Biochemist: What are we looking at here, and which part of it does the binder sit on? These are the two chains, each numbered from its first residue.

Target, the ribosomal protein S18 acetylase RimI from Bacillota: MRVIEKATAKDKDDVLKLYKAQLGREYCPWNEYYPTMEEIDFDLSRDALLVMREDGKIIAAISIDDDDSVNNLECWTDELQPGGELSRLAVSPDCQGKGFAKAMIEKGLEELKNRSYKSLHFLVNRNNLKALKCYSAFPFNKVGECELYEQPMLCYEMEL

Starting binder, a 63-residue minibinder: MSFEELASEMSPEFSKKFLRLMELAENGDDEEEFEELLEELAEEANEDDKLLFMYFLIFYFQP

Backbone model:
Amino acid sequence: MRVIEKATAKDKDDVLKLYKAQLGREYCPWNEYYPTMEEIDFDLSRDALLVMREDGKIIAAISIDDDDSVNNLECWTDELQPGGELSRLAVSPDCQGKGFAKAMIEKGLEELKNRSYKSLHFLVNRNNLKALKCYSAFPFNKVGECELYEQPMLCYEMEL
Amino acid sequence: MSFEELASEMSPEFSKKFLRLMELAENGDDEEEFEELLEELAEEANEDDKLLFMYFLIFYFQP
């Protein structure tokens, strides 16, 4: 039986194992320093870690992210607050091609809407010109600039 | 991040072009091919492919 549900503290070790199983996969920027139990604890403290469980095993995860350093930027559109993020998407390497990443994204979007988030917001380094070109193909709104994590950022927003 | 999984969930023809686009993004030699391929992907995306493409871009390029 397969279900998507909010994780609890008893799931912490299994979620960490799922994250670590991503390391070294192609196009995966994660490493031994991120994600860790710190991120898992933060997500659990907000009931914001969603897992897919099949026959008692965690096979996918996604988080509703809520970073005050991003949230508190002045550039976001007032009518579209609160804005949020989806983060830390993982699917077990043993479960590829079954639509589970899409299912987790859809469930995460549903949860954002249930929590009355009105937008997604995200940042990108302004010097990443290929990223900016890709973003121009989508209805993402560039609404500002900032410096965060010692990088020059553009601030993007999309209505939910 | 399960980027390979996102690509594997896209429709097959879309996925091939998407993975080529990402190769060009990382290895960057042919700006014209990159832009043409991006335009093709934007035109061809069904709703599911568009969702997966959009979130891949957000996840992949975040700082």

Structural biologist: RimI is the enzyme that acetylates ribosomal protein S18, and this chain may be one domain of it. The binder's site is mixed. One part is greasy, with the target's L86, I105, L109, L120, F122, F138 and F140. Another is a pair of loops, one running from R25 to W30 and one from L89 to G99, where exposed backbone can take hydrogen bonds. Lysines K102, K130 and K133 add positive charge. The binder covers this with a short N-terminal loop and four helices. Bear in mind that both the interfaces and the effects on binding come from computer models, with nothing measured, so whether any of these designs really binds is unknown.

Biochemist: Then let's take the mutations in turn. The first candidate is E26I/I58M, with position 26 in the binder's helix 2 and 58 in its helix 4. Does it bind the target better or worse than the starting design?

Structural biologist: Worse; the models predict a drop in binding, so the start remains the running best. Binder E26 rests against the target's Y27, and isoleucine hardly reaches it. M58 keeps I58's contacts with F122 and F140 and adds L120. Binder Y60 also shifts from Y27 to P29, and F61 loses N128. Perhaps the weaker hold around Y27 matters more than the extra grease at 58, but the two mutations can't be separated.

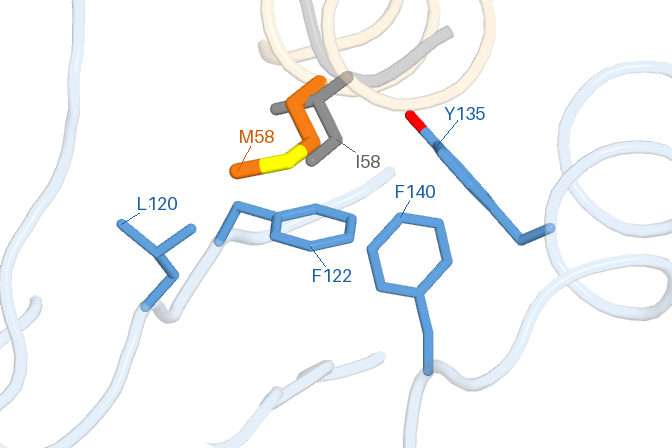
Close-up of I58M beside the target's L120, F122, Y135 and F140, with the old side chain gray, the new one orange and the target blue. Here and below, any dashes link polar atoms that lie close in one sampled model; the discussion ignores those that don't recur across predictions.

Biochemist: Next is M1L/E23G/A42W: the first residue of the loop, one in helix 2 and one in helix 3. Would you expect it to destabilise the complex?

Structural biologist: Yes, the complex is predicted to be less stable, and the starting design stays in front. M1 lies on the target's W30, whereas L1 moves to L89. E23 had only a marginal touch on Y27, and glycine has none. W42 gains A137 and F138, but binder K50 loses F138 and Y60 loses Y27. The large tryptophan may be displacing its neighbours, though any of the three could be to blame.

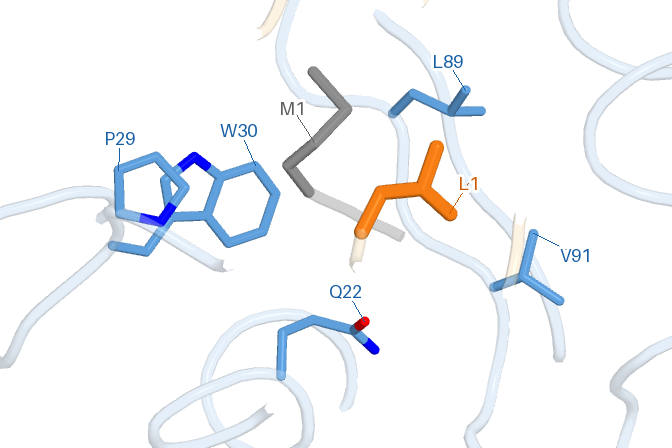
Close-up of M1L with the target's Q22, P29, W30, L89 and V91.

Biochemist: Now a single mutation, Y55M, in the middle of helix 4. Is it a gain or a loss for binding, in your view?

Structural biologist: Seemingly a gain, by the predictions, and Y55M is carried forward as the new running best. The tyrosine touches the target's L86, I105, L109 and L120; the methionine keeps only L86 and I105. Counting contacts would therefore point the wrong way. A plausible reason is that this pocket is entirely greasy, so a flexible side chain with no hydroxyl suits it better. As nothing else changes, the credit belongs to this mutation.

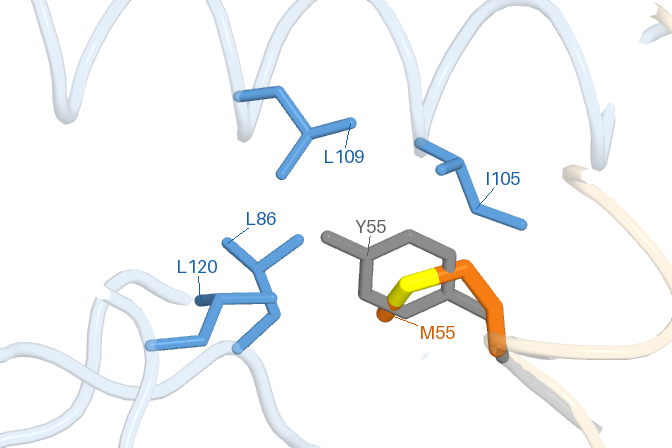
Close-up of Y55M with the target's L86, I105, L109 and L120.

Biochemist: On top of that comes K50L/F53W, also in helix 4. Tell me what it does to affinity for the target.

Structural biologist: It lowers it, and by a large margin in the predictions, so the Y55M design stays as the running best. The direct contacts don't explain the size of the fall: both positions lie on the target's F138 before and after. What goes missing is nearby, where binder L38 loses A137 and F61 loses Y135. The bulk of tryptophan could be disturbing the packing there, but K50L changes at the same time.

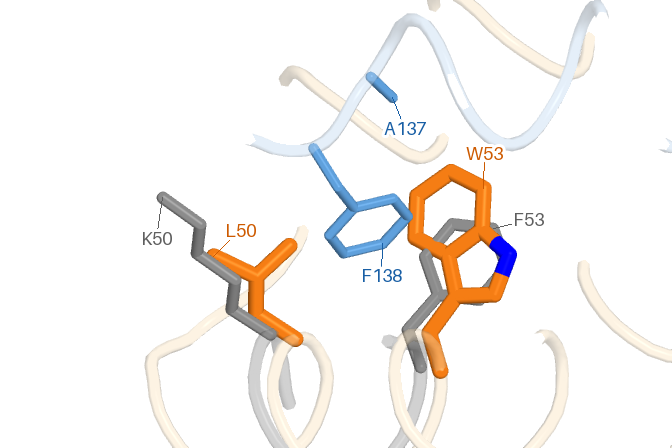
Close-up of F53W and K50L with the target's A137 and F138.

Biochemist: The next candidate is E5P/A42V, in helices 1 and 3. Is binding to the target preserved?

Structural biologist: Yes, essentially preserved, according to the models, though that isn't enough to replace the running best. E5 makes a salt bridge with the target's R25 and packs on V91 and Q96. Proline can't carry that charge, yet it still lies against R25 and V91. Position 42 has only a faint touch on A137 either way. Elsewhere, binder S2 gains a hydrogen bond to the backbone of the target's E26, which may help to make up for the lost salt bridge.

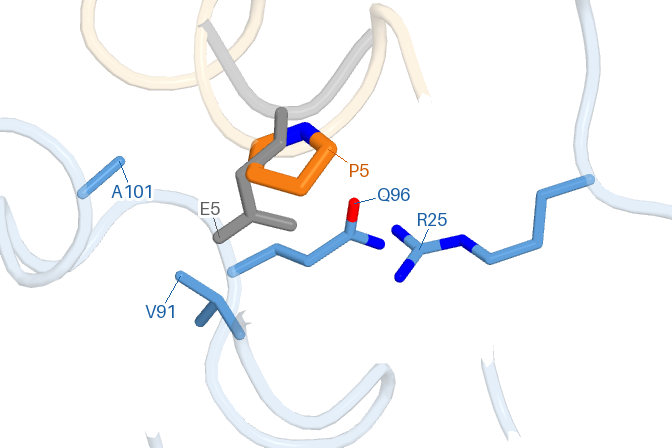
Close-up of E5P with the target's R25, V91, Q96 and A101.

Biochemist: Then S2N/E4Q/L51F, which touches the loop, helix 1 and helix 4. Better or worse than the running best?

Structural biologist: Worse; binding is predicted to drop, and the running best holds. N2 touches the target as lightly as S2 did. Q4 swaps a like-charge clash with the target's E26 for a hydrogen bond, which looks favourable. F51 spreads from I105 and E106 onto K102 and L109 as well. Meanwhile binder D48 loses its packing on K102, and binder E26 comes off Y27. On contacts alone it's hard to say which mutation does the harm.

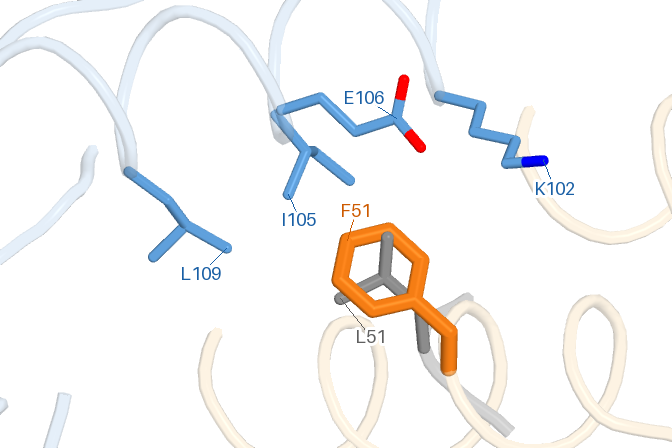
Close-up of L51F, from the triple mutant, with the target's K102, I105, E106 and L109.

Biochemist: Suppose L51F is made alone. Would you expect that to destabilise the complex?

Structural biologist: Yes, it is likely destabilised in the models too, so L51 stays in the running best. This isolates the mutation: L51F is enough to cause a loss without the other two. Once again the phenylalanine touches more of the target, adding K102 and L109, but binder M55 gives up L86. My inference is that the larger ring crowds this stretch of helix 4 and costs more than its contacts return.

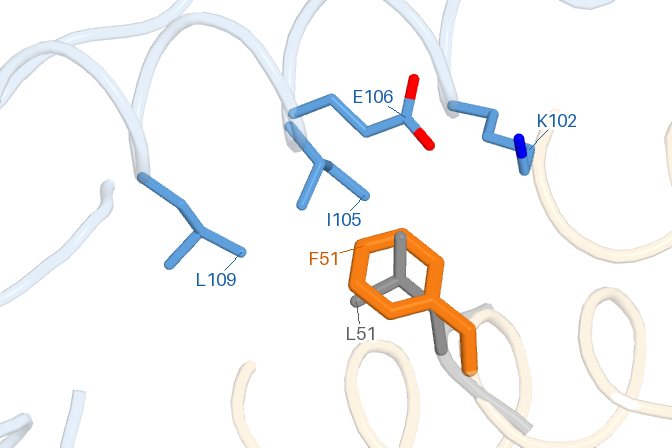
Close-up of L51F, made alone, with the target's K102, I105, E106 and L109.

Biochemist: How about S2L/G28A/L57F? That's the N-terminal loop, the loop after helix 2, and helix 4. A gain or a loss?

Structural biologist: Seemingly a loss in the predictions, and the running best is unchanged. L2 packs on the target's Q22 and R25, which S2 barely met, but a greasy side chain is a poor match for those polar residues. A28 is as marginal as G28. F57 keeps its backbone hydrogen bond to Y135 and its packing on C134 and F138, but no longer packs on Y135. The loss can't be pinned on one of the three.

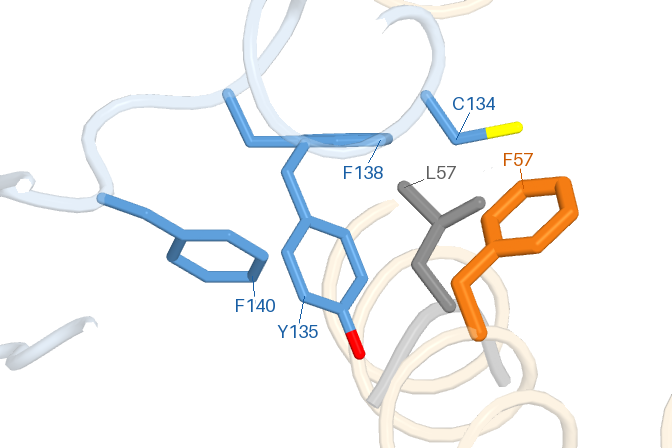
Close-up of L57F with the target's C134, Y135, F138 and F140.

Biochemist: Position 51 comes up again in A25V/L51Q, with 25 in helix 2. What happens to affinity?

Structural biologist: It's predicted to be about unchanged, so the running best stands. Q51 still packs on the target's I105 and lets go of E106, and V25 brushes K130 just as A25 did. Binder G28 gains a backbone hydrogen bond to K130. Glutamine is close to leucine in size, which may be why it seems tolerated here when phenylalanine isn't, although A25V could be masking a small effect.

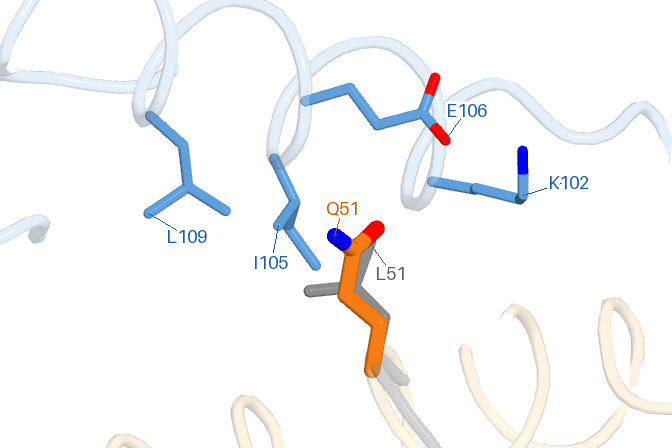
Close-up of L51Q with the target's K102, I105, E106 and L109.

Biochemist: Next, F3Y/F53K/M54K: one mutation in helix 1 and two neighbours in helix 4. Is binding preserved?

Structural biologist: No, it's greatly reduced in the predictions, and the running best stays put. The models don't settle on a reliable placement for any of the new side chains, so there are no new contacts to read. What they replace is clear: F3 on the target's Y27, F53 on F138, and M54 on F138, F140 and M158. Two positive charges facing that greasy patch are the likeliest problem, though F3Y isn't cleared.

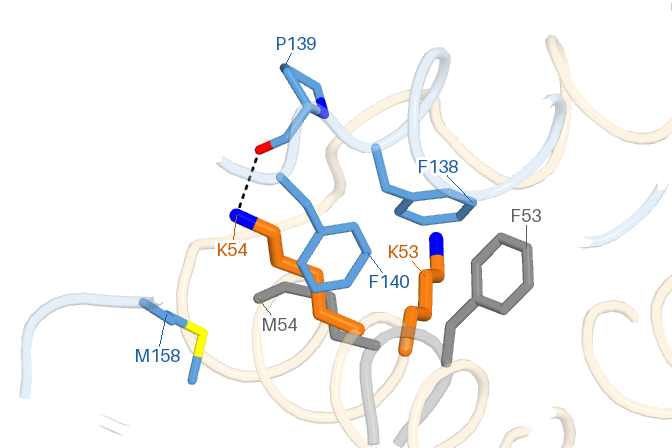
Close-up of M54K and F53K with the target's F138, P139, F140 and M158.

Biochemist: Staying in helix 1, the candidate is F3M/E4Y/L6S. Better or worse than the running best?

Structural biologist: Worse, with binding expected to fall, so none of the three is kept. M3 still packs on the target's Y27, and Y4 gains a hydrogen bond to E26 along with packing on Y27. L6, by contrast, has light contacts with L89, A101 and I105, and serine has none. Losing that greasy anchor might outweigh the gains at 4, but that is a guess from a triple mutant.

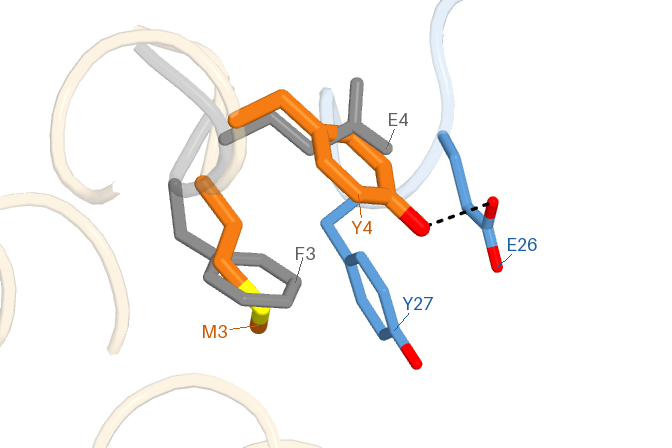
Close-up of E4Y and F3M with the target's E26 and Y27.

Biochemist: Now S2N/E9D/L19K, in the loop, helix 1 and helix 2. Would you expect this one to destabilise the complex?

Structural biologist: No, the complex is likely stabilised, as modelled, and all three mutations join Y55M in the new running best. N2 now hydrogen-bonds to the target's Q22 and packs on R25 and C28. E9 already hydrogen-bonds to the backbone of F100, A101 and K102; D9 keeps those and adds K98 and G99. L19 touches nothing, while K19 forms a salt bridge with the target's E26. Each change adds polar contacts that suit its surroundings, but their shares can't be told apart.

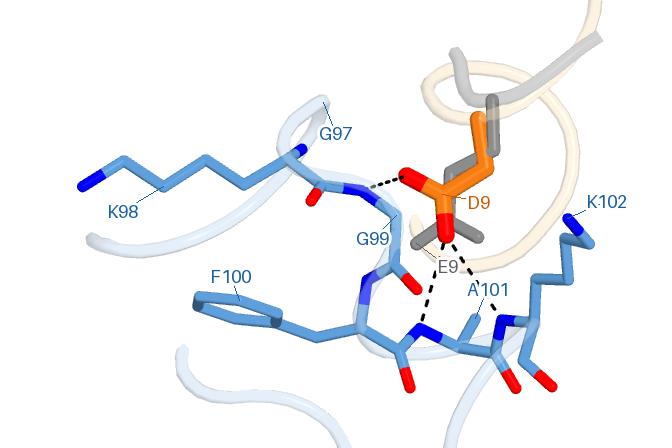
Close-up of E9D with the target's G97, K98, G99, F100, A101 and K102.

Biochemist: Building on that, E4Q/E5A/Q62S changes two residues in helix 1 and one in the C-terminal loop. A gain or a loss?

Structural biologist: Seemingly neither; the predictions call it a wash, and the running best stays. Q4 touches the target only lightly. A5 loses E5's side-chain hydrogen bond to the backbone of V91, but its own backbone bonds to Q96. S62 gains a hydrogen bond to the backbone of L123, where Q62 merely grazed the surface. Against that, binder N2 comes away from R25 and C28. Gains and losses may simply cancel.

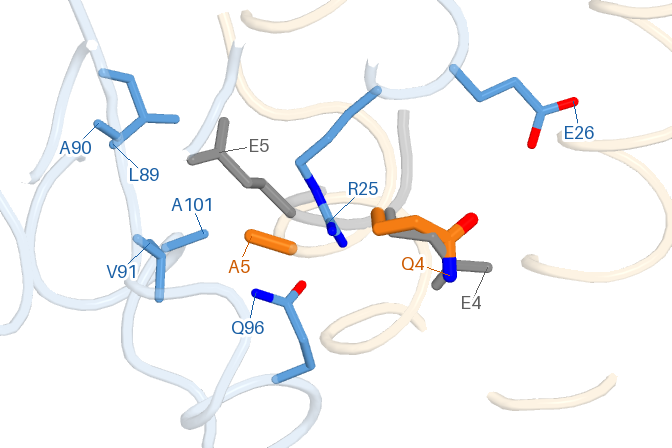
Close-up of E5A and E4Q with the target's R25, E26, L89, A90, V91, Q96 and A101.

Biochemist: What does D9H/E35I, in helices 1 and 3, do to affinity?

Structural biologist: It lowers it, by a lot in the predictions, so D9 and E35 both stay. D9 hydrogen-bonds to the backbone of five target residues in a row, K98 to K102. H9 keeps only its packing on G99. Binder N2 also loses its hydrogen bond to Q22. I35 packs on K133 as E35 did, but has no charge to offer that lysine. Losing the aspartate's bonds is the likeliest main cause, though E35I may contribute.

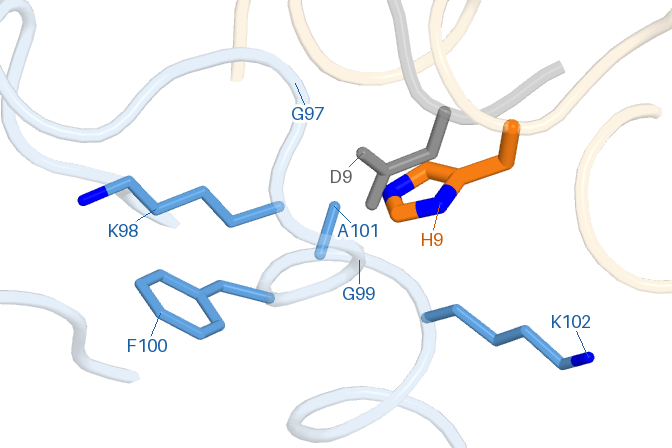
Close-up of D9H with the target's G97, K98, G99, F100, A101 and K102.

Biochemist: And N2Q/F34D, in the loop and helix 3? Is binding preserved?

Structural biologist: No, it's reduced, as predicted, and the running best is untouched. N2 bonds to the target's Q22 and packs on R25 and C28; the longer glutamine ends up on A90 instead. F34 packs on K130, K133 and C134, whereas D34 makes no steady contact, despite the lysines nearby. Giving up that broad aromatic surface probably hurts, but N2Q loses contacts too, so the blame is shared.

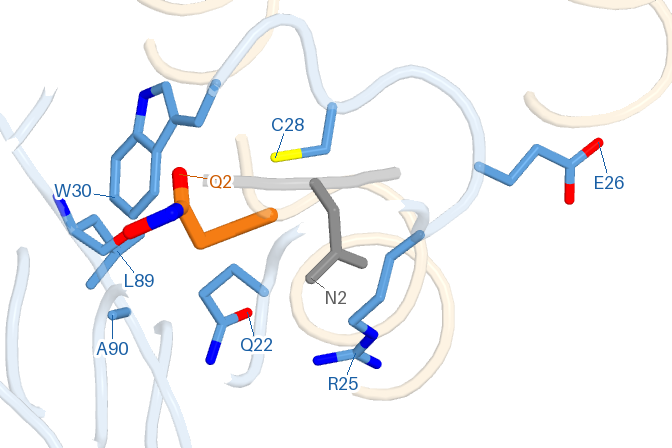
Close-up of N2Q with the target's Q22, R25, E26, C28, W30, L89 and A90.

Biochemist: Back to helix 4 and the C-terminal loop with F53M/Q62S. Does it bind better or worse than the running best?

Structural biologist: Better; binding is predicted to improve, and both mutations are carried into a new running best. M53 stays on the target's F138, and S62 again hydrogen-bonds to the backbone of L123. Binder M1 now reaches P29 and W30, and M54 picks up P139. A slimmer, flexible methionine may let this end of the helix settle more closely, but the pair was not split, so neither gets sole credit.

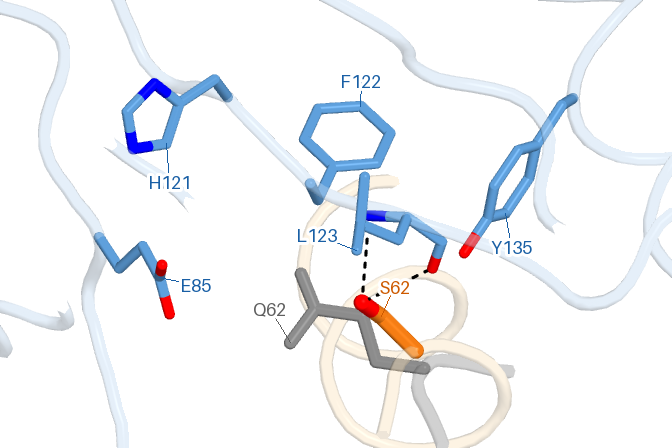
Close-up of Q62S with the target's E85, H121, F122, L123 and Y135.

Biochemist: The next candidate changes 53 again: M22I/A42V/M53R, in helices 2, 3 and 4. Would you expect it to destabilise the complex?

Structural biologist: Yes, and strongly, by the models' reckoning, so M53 remains. I22 still packs on the target's Y27, and V42 gains F138. R53, however, barely meets F138, where M53 packs well. Farther away, binder F3 loses its backbone pairing with the target's E26, and D9 loses K98. A charged side chain facing a greasy surface is the most likely fault, though three mutations came together.

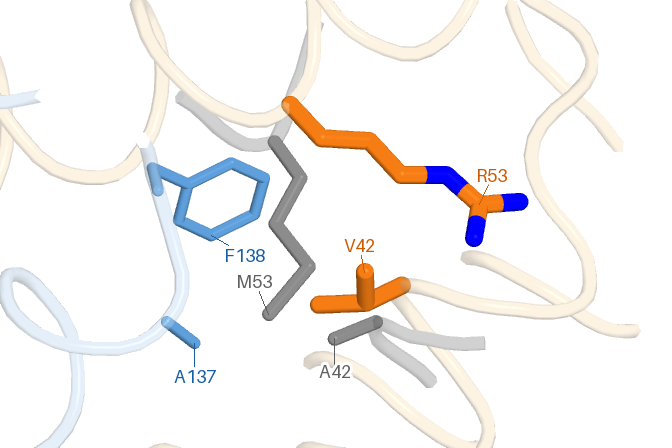
Close-up of A42V and M53R with the target's A137 and F138.

Biochemist: Then there's E5Q/E26D, in helices 1 and 2. A gain or a loss, in your view?

Structural biologist: Seemingly neither; predicted binding is about the same, and the running best keeps its place. Q5 holds E5's packing and its hydrogen bond to the backbone of V91, and adds one to the backbone of L89. D26 trades packing on the target's Y27 for a hydrogen bond to it. Both swaps keep a polar side chain of similar reach, which would fit so small an effect.

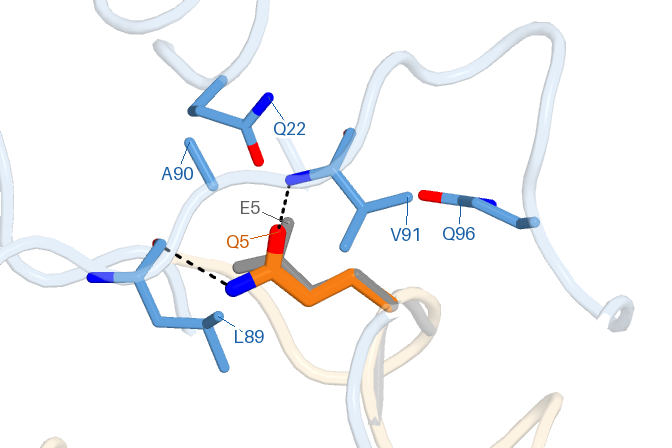
Close-up of E5Q with the target's Q22, L89, A90, V91 and Q96.

Biochemist: And D9E/F61L, in helices 1 and 4? What does that do to affinity?

Structural biologist: It lowers it, in the predictions, so D9 and F61 are kept. E9 still bonds to the backbone of the target's G99, F100, A101 and K102, but loses K98. L61 holds A131 and Y135 and drops N128. The shorter acid seems to fit this loop better, and the aromatic ring covers more at 61, but the candidate can't say which loss weighs more.

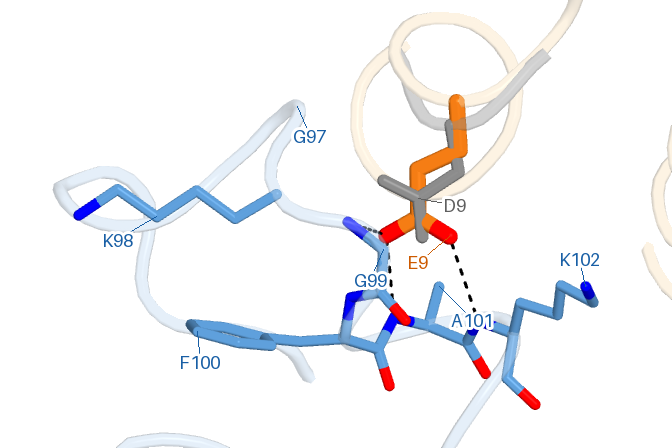
Close-up of D9E with the target's G97, K98, G99, F100, A101 and K102.

Biochemist: So which design comes out on top?

Structural biologist: The one carrying S2N, E9D, L19K, F53M, Y55M and Q62S. It is predicted to bind far better than the start, and its modelled interface is a confident one.

Final binder: MNFEELASDMSPEFSKKFKRLMELAENGDDEEEFEELLEELAEEANEDDKLLMMMFLIFYFSP

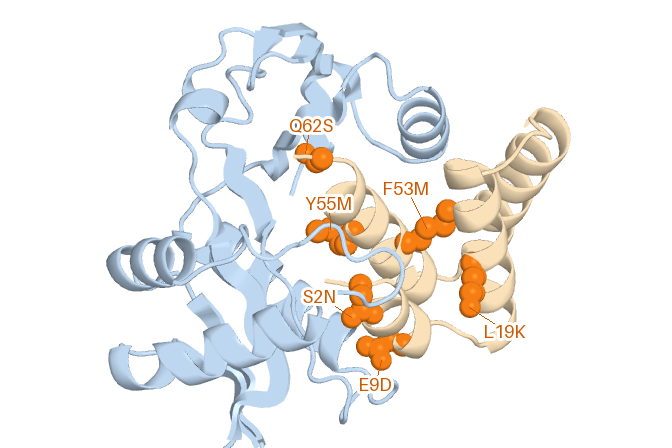
The whole final complex, target pale blue and binder pale orange, with the side chains that differ from the start as orange spheres.

Biochemist: What does this target want from a binder, then?

Structural biologist: The predictions favor a greasy helix 4 with polar side chains reaching the loops. The clearest lessons are at 55 and 51, where single mutations were tried. At 55, methionine beats tyrosine against L86 and I105. At 51, phenylalanine hurts even though it touches more, while leucine does well and glutamine seems tolerated.

At 53, facing F138, methionine looks best. Tryptophan, lysine and arginine all appear in candidates that fall badly, always with other mutations. Keeping M54 greasy looks wise for the same reason.

In helix 1, position 9 favors a short acid that can bond to the backbone from K98 to K102. Glutamate seems weaker and histidine much worse, again in combinations. Position 2 seems to suit asparagine, close to Q22, R25 and C28; leucine and glutamine both sit in losing candidates. Position 5 is forgiving: proline, alanine and glutamine all come out about even.

K19, beside the target's E26, and S62, bonding to the backbone of L123, are reasonable choices, though neither was tested alone. F34 and F61 are probably worth keeping for their broad packing around K130 to Y135.

What to avoid is charge pointed at F138, extra bulk along helix 4, and judging a mutation by how much it touches. Y55M loses contacts and is predicted to gain; L51F does the reverse.